# Minibinder mutations against an ABM domain-containing protein

The target was an ABM domain-containing protein from a Gammaproteobacteria bacterium.

Target sequence: MIIVNAKLETNSSNISKIKSEVELIEKETLLEEGCQDYAFSVELNNPNVIRITEKWDNQKALEAHFTTPHMIRFQSVLSDNPVDKITAFFYEAKEVSPQGLDMEAFE

Starting minibinder sequence: NLSSLSSRLAIMVVVKIKDKKGNDYQVSILIYKASDDELSVHWVLALKEGRDFEPVADDTIYLRIDEVDSVEEIVERVLRKARREIQ

Backbone model:
Amino acid sequence: MIIVNAKLETNSSNISKIKSEVELIEKETLLEEGCQDYAFSVELNNPNVIRITEKWDNQKALEAHFTTPHMIRFQSVLSDNPVDKITAFFYEAKEVSPQGLDMEAFE
Amino acid sequence: NLSSLSSRLAIMVVVKIKDKKGNDYQVSILIYKASDDELSVHWVLALKEGRDFEPVADDTIYLRIDEVDSVEEIVERVLRKARREIQ
Repeated sequence: MIIVNAKLETNSSNISKIKSEVELIEKETLLEEGCQDYAFSVELNNPNVIRITEKWDNQKALEAHFTTPHMIRFQSVLSDNPVDKITAFFYEAKEVSPQGLDMEAFE
Repeated sequence: NLSSLSSRLAIMVVVKIKDKKGNDYQVSILIYKASDDELSVHWVLALKEGRDFEPVADDTIYLRIDEVDSVEEIVERVLRKARREIQ
């Protein structure tokens, strides 16, 4: 399983254009084979900082995502509306339950 | 400096190019560390059709960190490969 944590450090000039593309890219990405989760958020204390959380079955699913028309379109939007910084962190991960923790207690 | 790149950090580069007939293409490049001494470089070439994009070619290239000096050099290598797909 692949986890992605990405961060877009945007600015007041560009954030509204970037945000206008989010509904489409989230919707299309969630339909991709091997996409388990894909969501954009803004930081409550830094409203020009967008975070993207992703979960993929494997590396091949993530690589296929980068070739999709909706991802290519989003990259075009970022190119046309430059952000201050883009960072992404990739993790090979296994989902676990902490020993002795009842996950139903957090519902 | 590529040798200082965090194993968890990725770099995205977008380049816009044209063919001989004036058609617009986008080359999208994702660079990240695959290991302590190796970079993974994924690229996709897409034809721009209005607001839509049609993927034409893609590949993943593995490069040794000590054999490349900069992101700009990686982009030049990718663009040579991508231009062969449209010429």

All structures and effects described here were computed, and none was confirmed by experiment.

## The fourth strand

The D58H mutant was built from the starting design and was predicted to be the stronger binder. Position 58, on the binder's fourth strand, lay against target T67 as either aspartate or histidine. Elsewhere, binder H42 gained contact with target E63, while binder L9 lost contact with target F89. Removing a negative charge may have helped, but the contacts offered no clear explanation. This mutant became the parent, the best design so far and the basis for the next mutation.

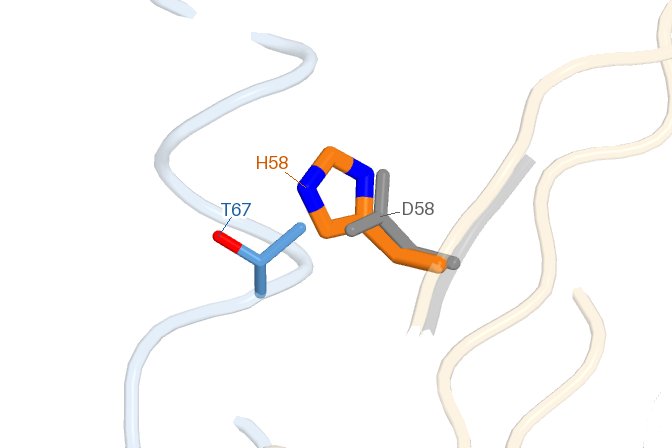
D58H is shown beside target T67, with the old side chain in gray, the new one in orange and the target in blue. Only one of the repeated predictions is pictured each time, with dashes for its possible hydrogen bonds; some don't hold up in repeat predictions, and the text doesn't count them.

## The first strand

Introducing R8G gave tighter predicted binding. In the binder's first strand, R8 had rested against target F89, whereas G8 formed a backbone hydrogen bond with target A88. Binder A10 gained a backbone hydrogen bond and packing with target I86, binder L9 moved from target T87 to K85, and binder H42 lost its contact with target E63. Glycine, which has no side chain, may have let the binder and target strands pair in a more favorable alignment. R8G was carried forward.

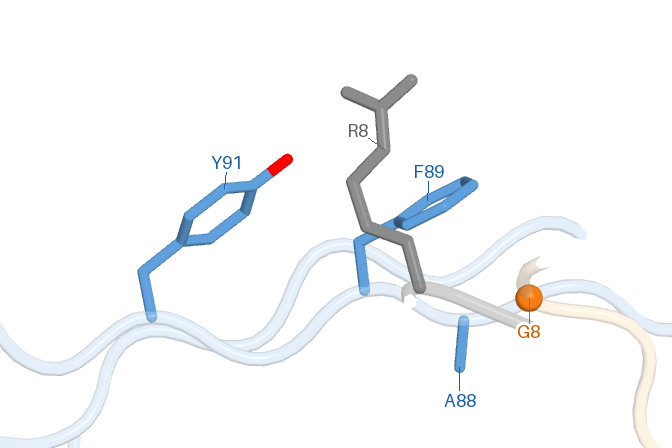
R8G is shown with target A88, F89 and Y91.

G8E was predicted to be detrimental to binding relative to the new parent. The glutamate kept the backbone hydrogen bond to target A88 and added contact with target F89. However, binder A10 no longer packed against target I86, and binder Y32 lost both its packing and its hydrogen bond with target A88. A side chain here apparently cost more in neighboring contacts than it supplied, and G8 was retained.

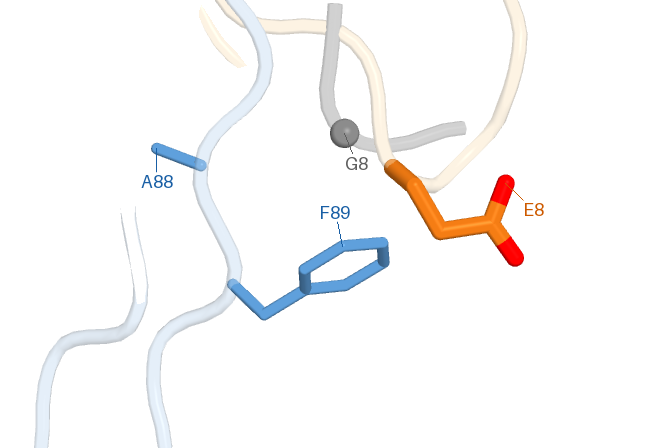
G8E is shown with target A88 and F89.

## The third strand and the following loop

A46E was assessed as probably a much worse binder. On the binder's third strand, A46 had fitted against target I72, a helix residue that the glutamate only grazed. Binder S28 gained contact with I72 but lost its hydrogen bond to target Q75, and binder Q26 lost its hydrogen bond to the I72 backbone and its packing against target S76. A larger, charged side chain probably suited this nonpolar spot poorly and unsettled the nearby contacts. The mutation was discarded.

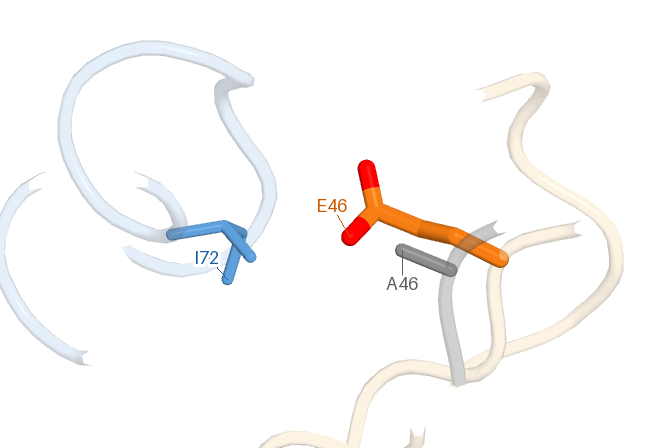
A46E is shown with target I72.

With R51M, the binder was expected to bind about as well as before. Both arginine and methionine at this binder loop position made only marginal contact with target R73. Removing a positive charge near another might have eased repulsion, but the two residues seemed too loosely associated for it to matter. The parent kept R51.

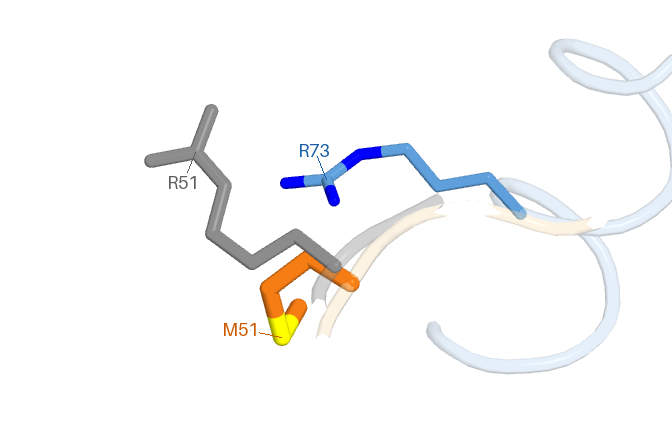
R51M is shown with target R73.

## The sheet facing the target's helical surface

The M12N/Q26T mutant was built from the same parent and emerged as the stronger predicted binder. On the binder's first strand, M12 had packed against target Q75 and L78. N12 gave up L78 but stayed against Q75 and hydrogen-bonded to both its backbone and its side chain. On the second strand, Q26 had hydrogen-bonded to target S76 and the I72 backbone, whereas T26 scarcely reached I72. Binder S28 exchanged its hydrogen bond to Q75 for packing.

An amide can both donate and accept hydrogen bonds, making asparagine a plausible match for Q75, but neither mutation was tested alone. The double mutant became the parent.

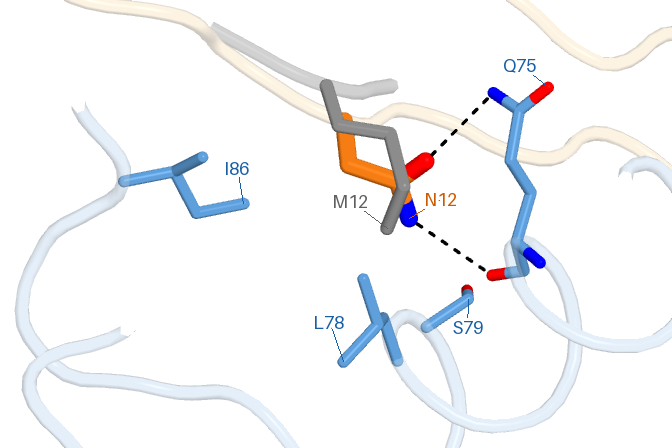
M12N is shown with target Q75, L78, S79 and I86.

Introducing V44L led to looser predicted binding. Leucine on the binder's third strand touched target T67 and I72, just as valine had. Binder S28, A46 and P55, however, lost their packing against target Q75, I72 and P69, respectively. The longer side chain may have held the sheet slightly away from the target. V44 was retained.

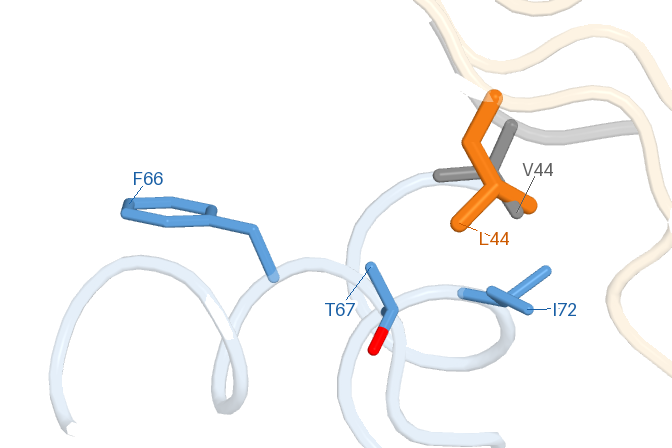
V44L is shown with target F66, T67 and I72.

S28M was predicted to be strongly detrimental to binding. On the binder's second strand, serine had packed against target Q75, and methionine extended to I72 and S76 as well. Binder F53 gained contact with S76, while binder V14 lost contact with Q75. The broader contact brought no benefit, possibly because methionine crowded a place where sheet and helix lay close together. The mutant was set aside.

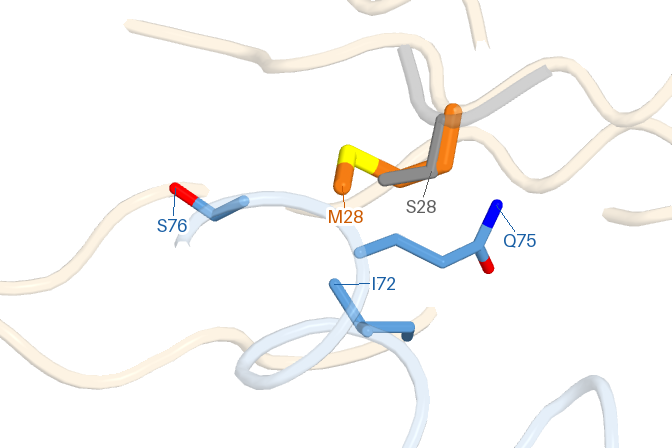
S28M is shown with target I72, Q75 and S76.

## The region around the paired strands

Y32E/R51Q was judged probably a worse binder. Y32, on the binder's second strand, had hydrogen-bonded to the backbone of target A88 and packed against A88 and F90. E32 kept only the F90 contact, and binder H42 lost its packing against target F66. In the loop, Q51 removed the like charge near target R73 and hardly touched that residue. Because R51M had been neutral, loss of the tyrosine was the likelier cause, although Y32E was not tested alone. Neither mutation was kept.

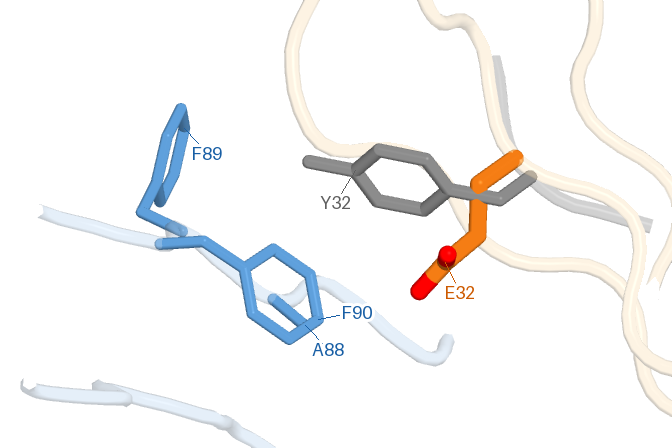
Y32E is shown with target A88, F89 and F90.

With G8I/I29L, the binder was expected to bind much less tightly. I8 preserved the backbone hydrogen bond to target A88, and L29, on the second strand, preserved the hydrogen bond from its backbone to target Q75. Binder Y32 again lost its hydrogen bond and packing with A88, and binder S28 lost its packing against Q75. The resemblance to G8E suggested crowding at position 8, though I29L may have contributed. The parent was unchanged.

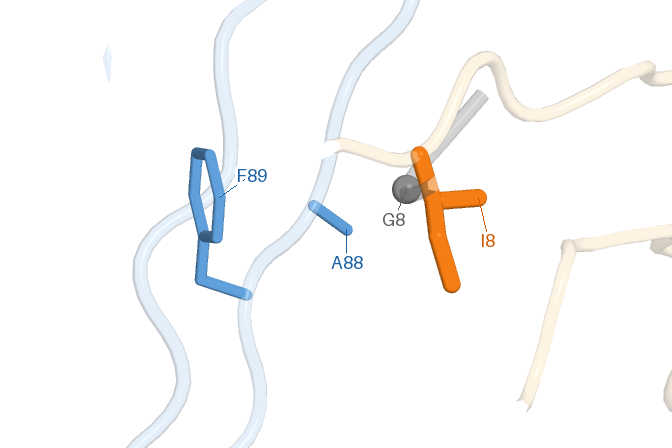
G8I is shown with target A88 and F89.

The G8L/A10D mutant was predicted to be a far weaker binder than its parent. L8 lay against target F89 but lacked the backbone hydrogen bond to target A88. D10 packed against target I86 and A88 but lacked the backbone hydrogen bond to I86. Binder Y32 also separated from A88, and binder S28 from target Q75. Bulk at position 8 and a charge among nonpolar residues at position 10 could each have disrupted the strand pairing. Both mutations were dropped.

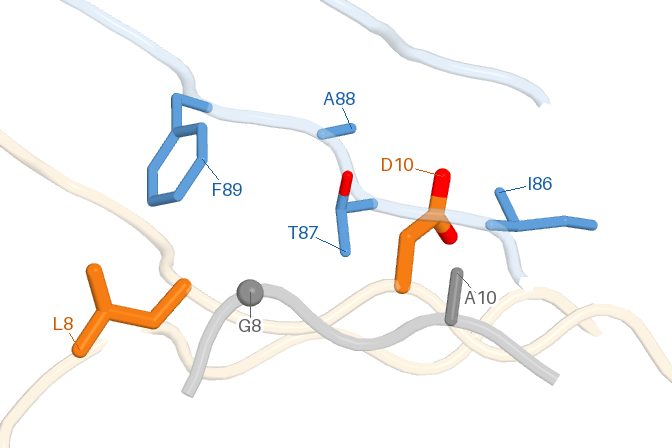
G8L/A10D is shown with target I86, T87, A88 and F89.

Introducing G8W alone produced much looser predicted binding. Tryptophan kept the backbone hydrogen bond to target A88 and rested against target F89, yet binder Y32 lost its hydrogen bond and packing with A88. Every replacement of G8 shared this loss, suggesting that glycine left room for the tyrosine to reach the target strand. G8 stayed in place.

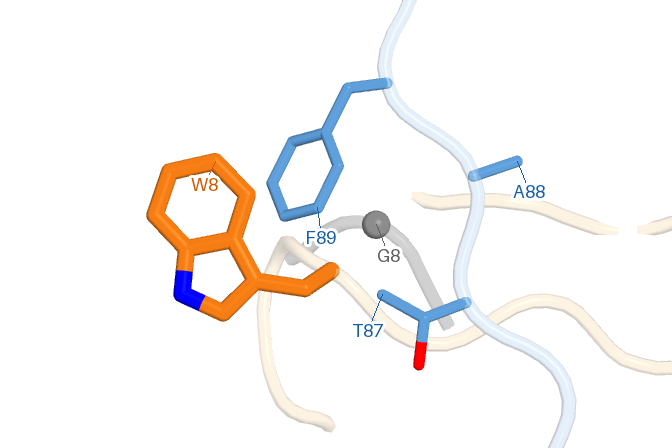
G8W is shown with target T87, A88 and F89.

## The surface around target F66, R73 and Q75

S28F/H42F was predicted to be highly unfavorable for binding. F28, like M28, spread across target I72, Q75 and S76, and binder F53 again gained contact with S76. On the third strand, F42 packed against target F66 and T67 but could not reproduce the hydrogen bond from H42 to the F66 backbone. Binder N12 and V14 lost packing against Q75, and binder V44 against T67. Crowding at position 28 fitted the S28M result, while the share due to H42F remained unknown. The pair was not adopted.

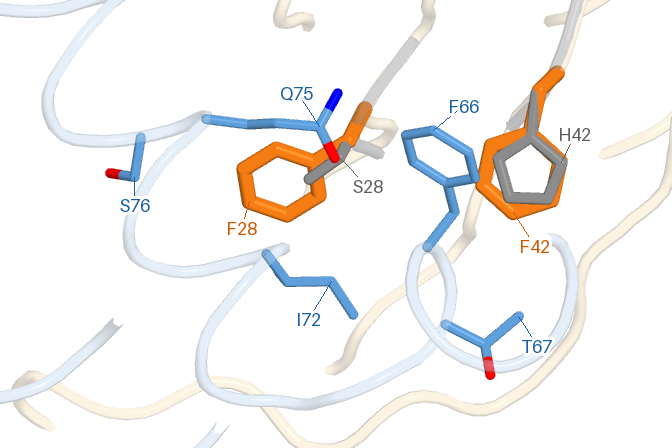
S28F/H42F is shown with target F66, T67, I72, Q75 and S76.

V14N/L30T was rated as probably a far poorer binder. On the binder's first strand, V14 had touched target Q75 and S79, whereas N14 touched only S79. On the second strand, L30 had packed against target F66, whereas T30 hydrogen-bonded to Q75 instead. Binder N12 lost a hydrogen bond to Q75, and binder S28 its packing there. The new polar contact apparently did not compensate for the lost nonpolar packing and the disturbance around Q75. The parent was retained.

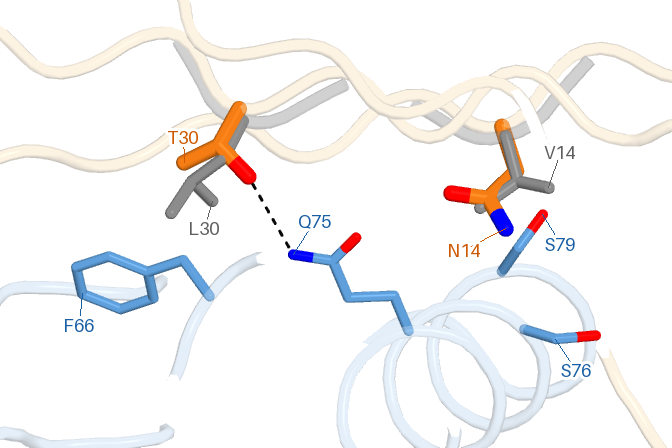
V14N/L30T is shown with target F66, Q75, S76 and S79.

With R51D/Y62E, the binder was expected to bind much as before. D51 removed the like charge near target R73 and formed a backbone hydrogen bond with it, but no salt bridge appeared. Position 62, on the binder's fourth strand, made no consistent target contact as tyrosine or glutamate. Both positions seemed peripheral, and neither mutation was carried forward.

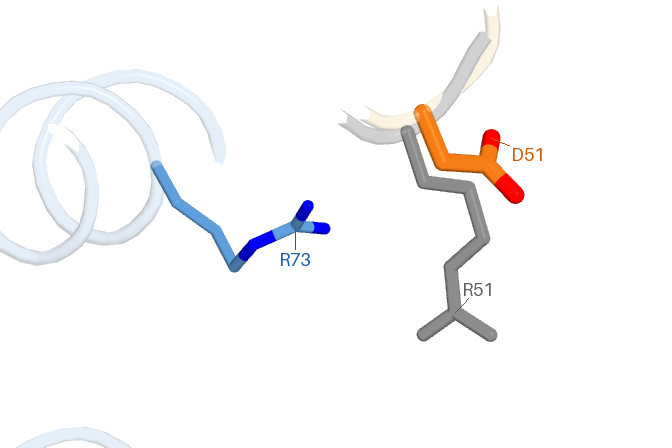
R51D is shown with target R73.

The V14N/A46Q mutant was built from the parent and was predicted to be much the weaker binder. Binder V14 had packed against target Q75 and S79, and binder A46 against target I72. The mutant could not be placed reliably on the target, so its contacts could not be interpreted. The outcome agreed with earlier polar replacements at both positions but did not separate their effects. The mutant was discarded.

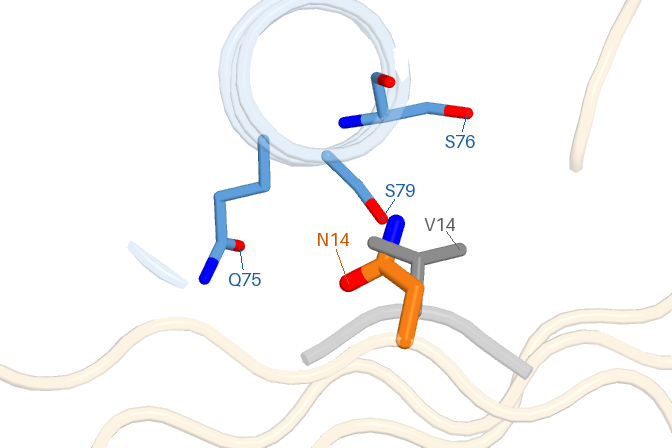
V14N is shown with target Q75, S76 and S79.

## The resulting design and the target's preferences

The best design was R8G/M12N/Q26T/D58H. It was predicted to bind far better than the starting design, and its interface was modelled with confidence.

Final sequence: NLSSLSSGLAINVVVKIKDKKGNDYTVSILIYKASDDELSVHWVLALKEGRDFEPVAHDTIYLRIDEVDSVEEIVERVLRKARREIQ

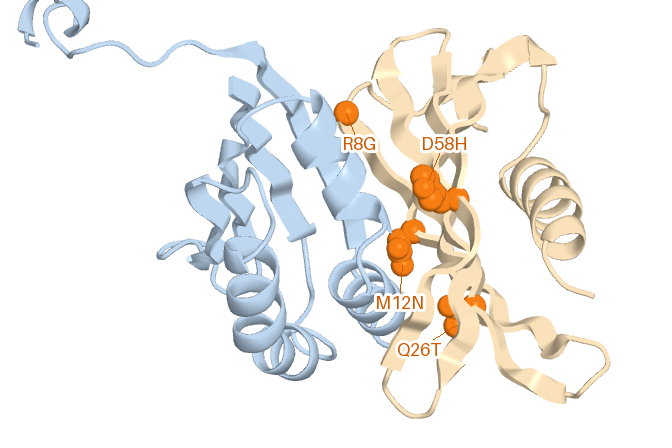
The whole final complex is shown with the target in pale blue, the binder in pale orange and the side chains that differ from the start as orange spheres.

Along the target's strand, the predictions favored backbone pairing of binder G8 with target A88 and of binder A10 with target I86. They favored glycine at position 8 over every alternative tried, apparently because it let binder Y32 bond to A88 while packing against target F90. Alanine at position 10 and tyrosine at position 32 were supported less directly, through double mutants.

Against the target's helical surface, the predictions favored compact binder side chains: S28 beside target Q75, V44 against T67 and I72, and A46 against I72. Double mutants also supported nonpolar V14 and L30, and the hydrogen-bonding N12 (introduced with T26) and H42. Histidine was preferred to aspartate at position 58, while positions 51 and 62 appeared tolerant. Overall, the predictions argued against added bulk at binder positions 8, 28 and 44, and against polar or charged replacements for the nonpolar packing at positions 10, 14, 30 and 46.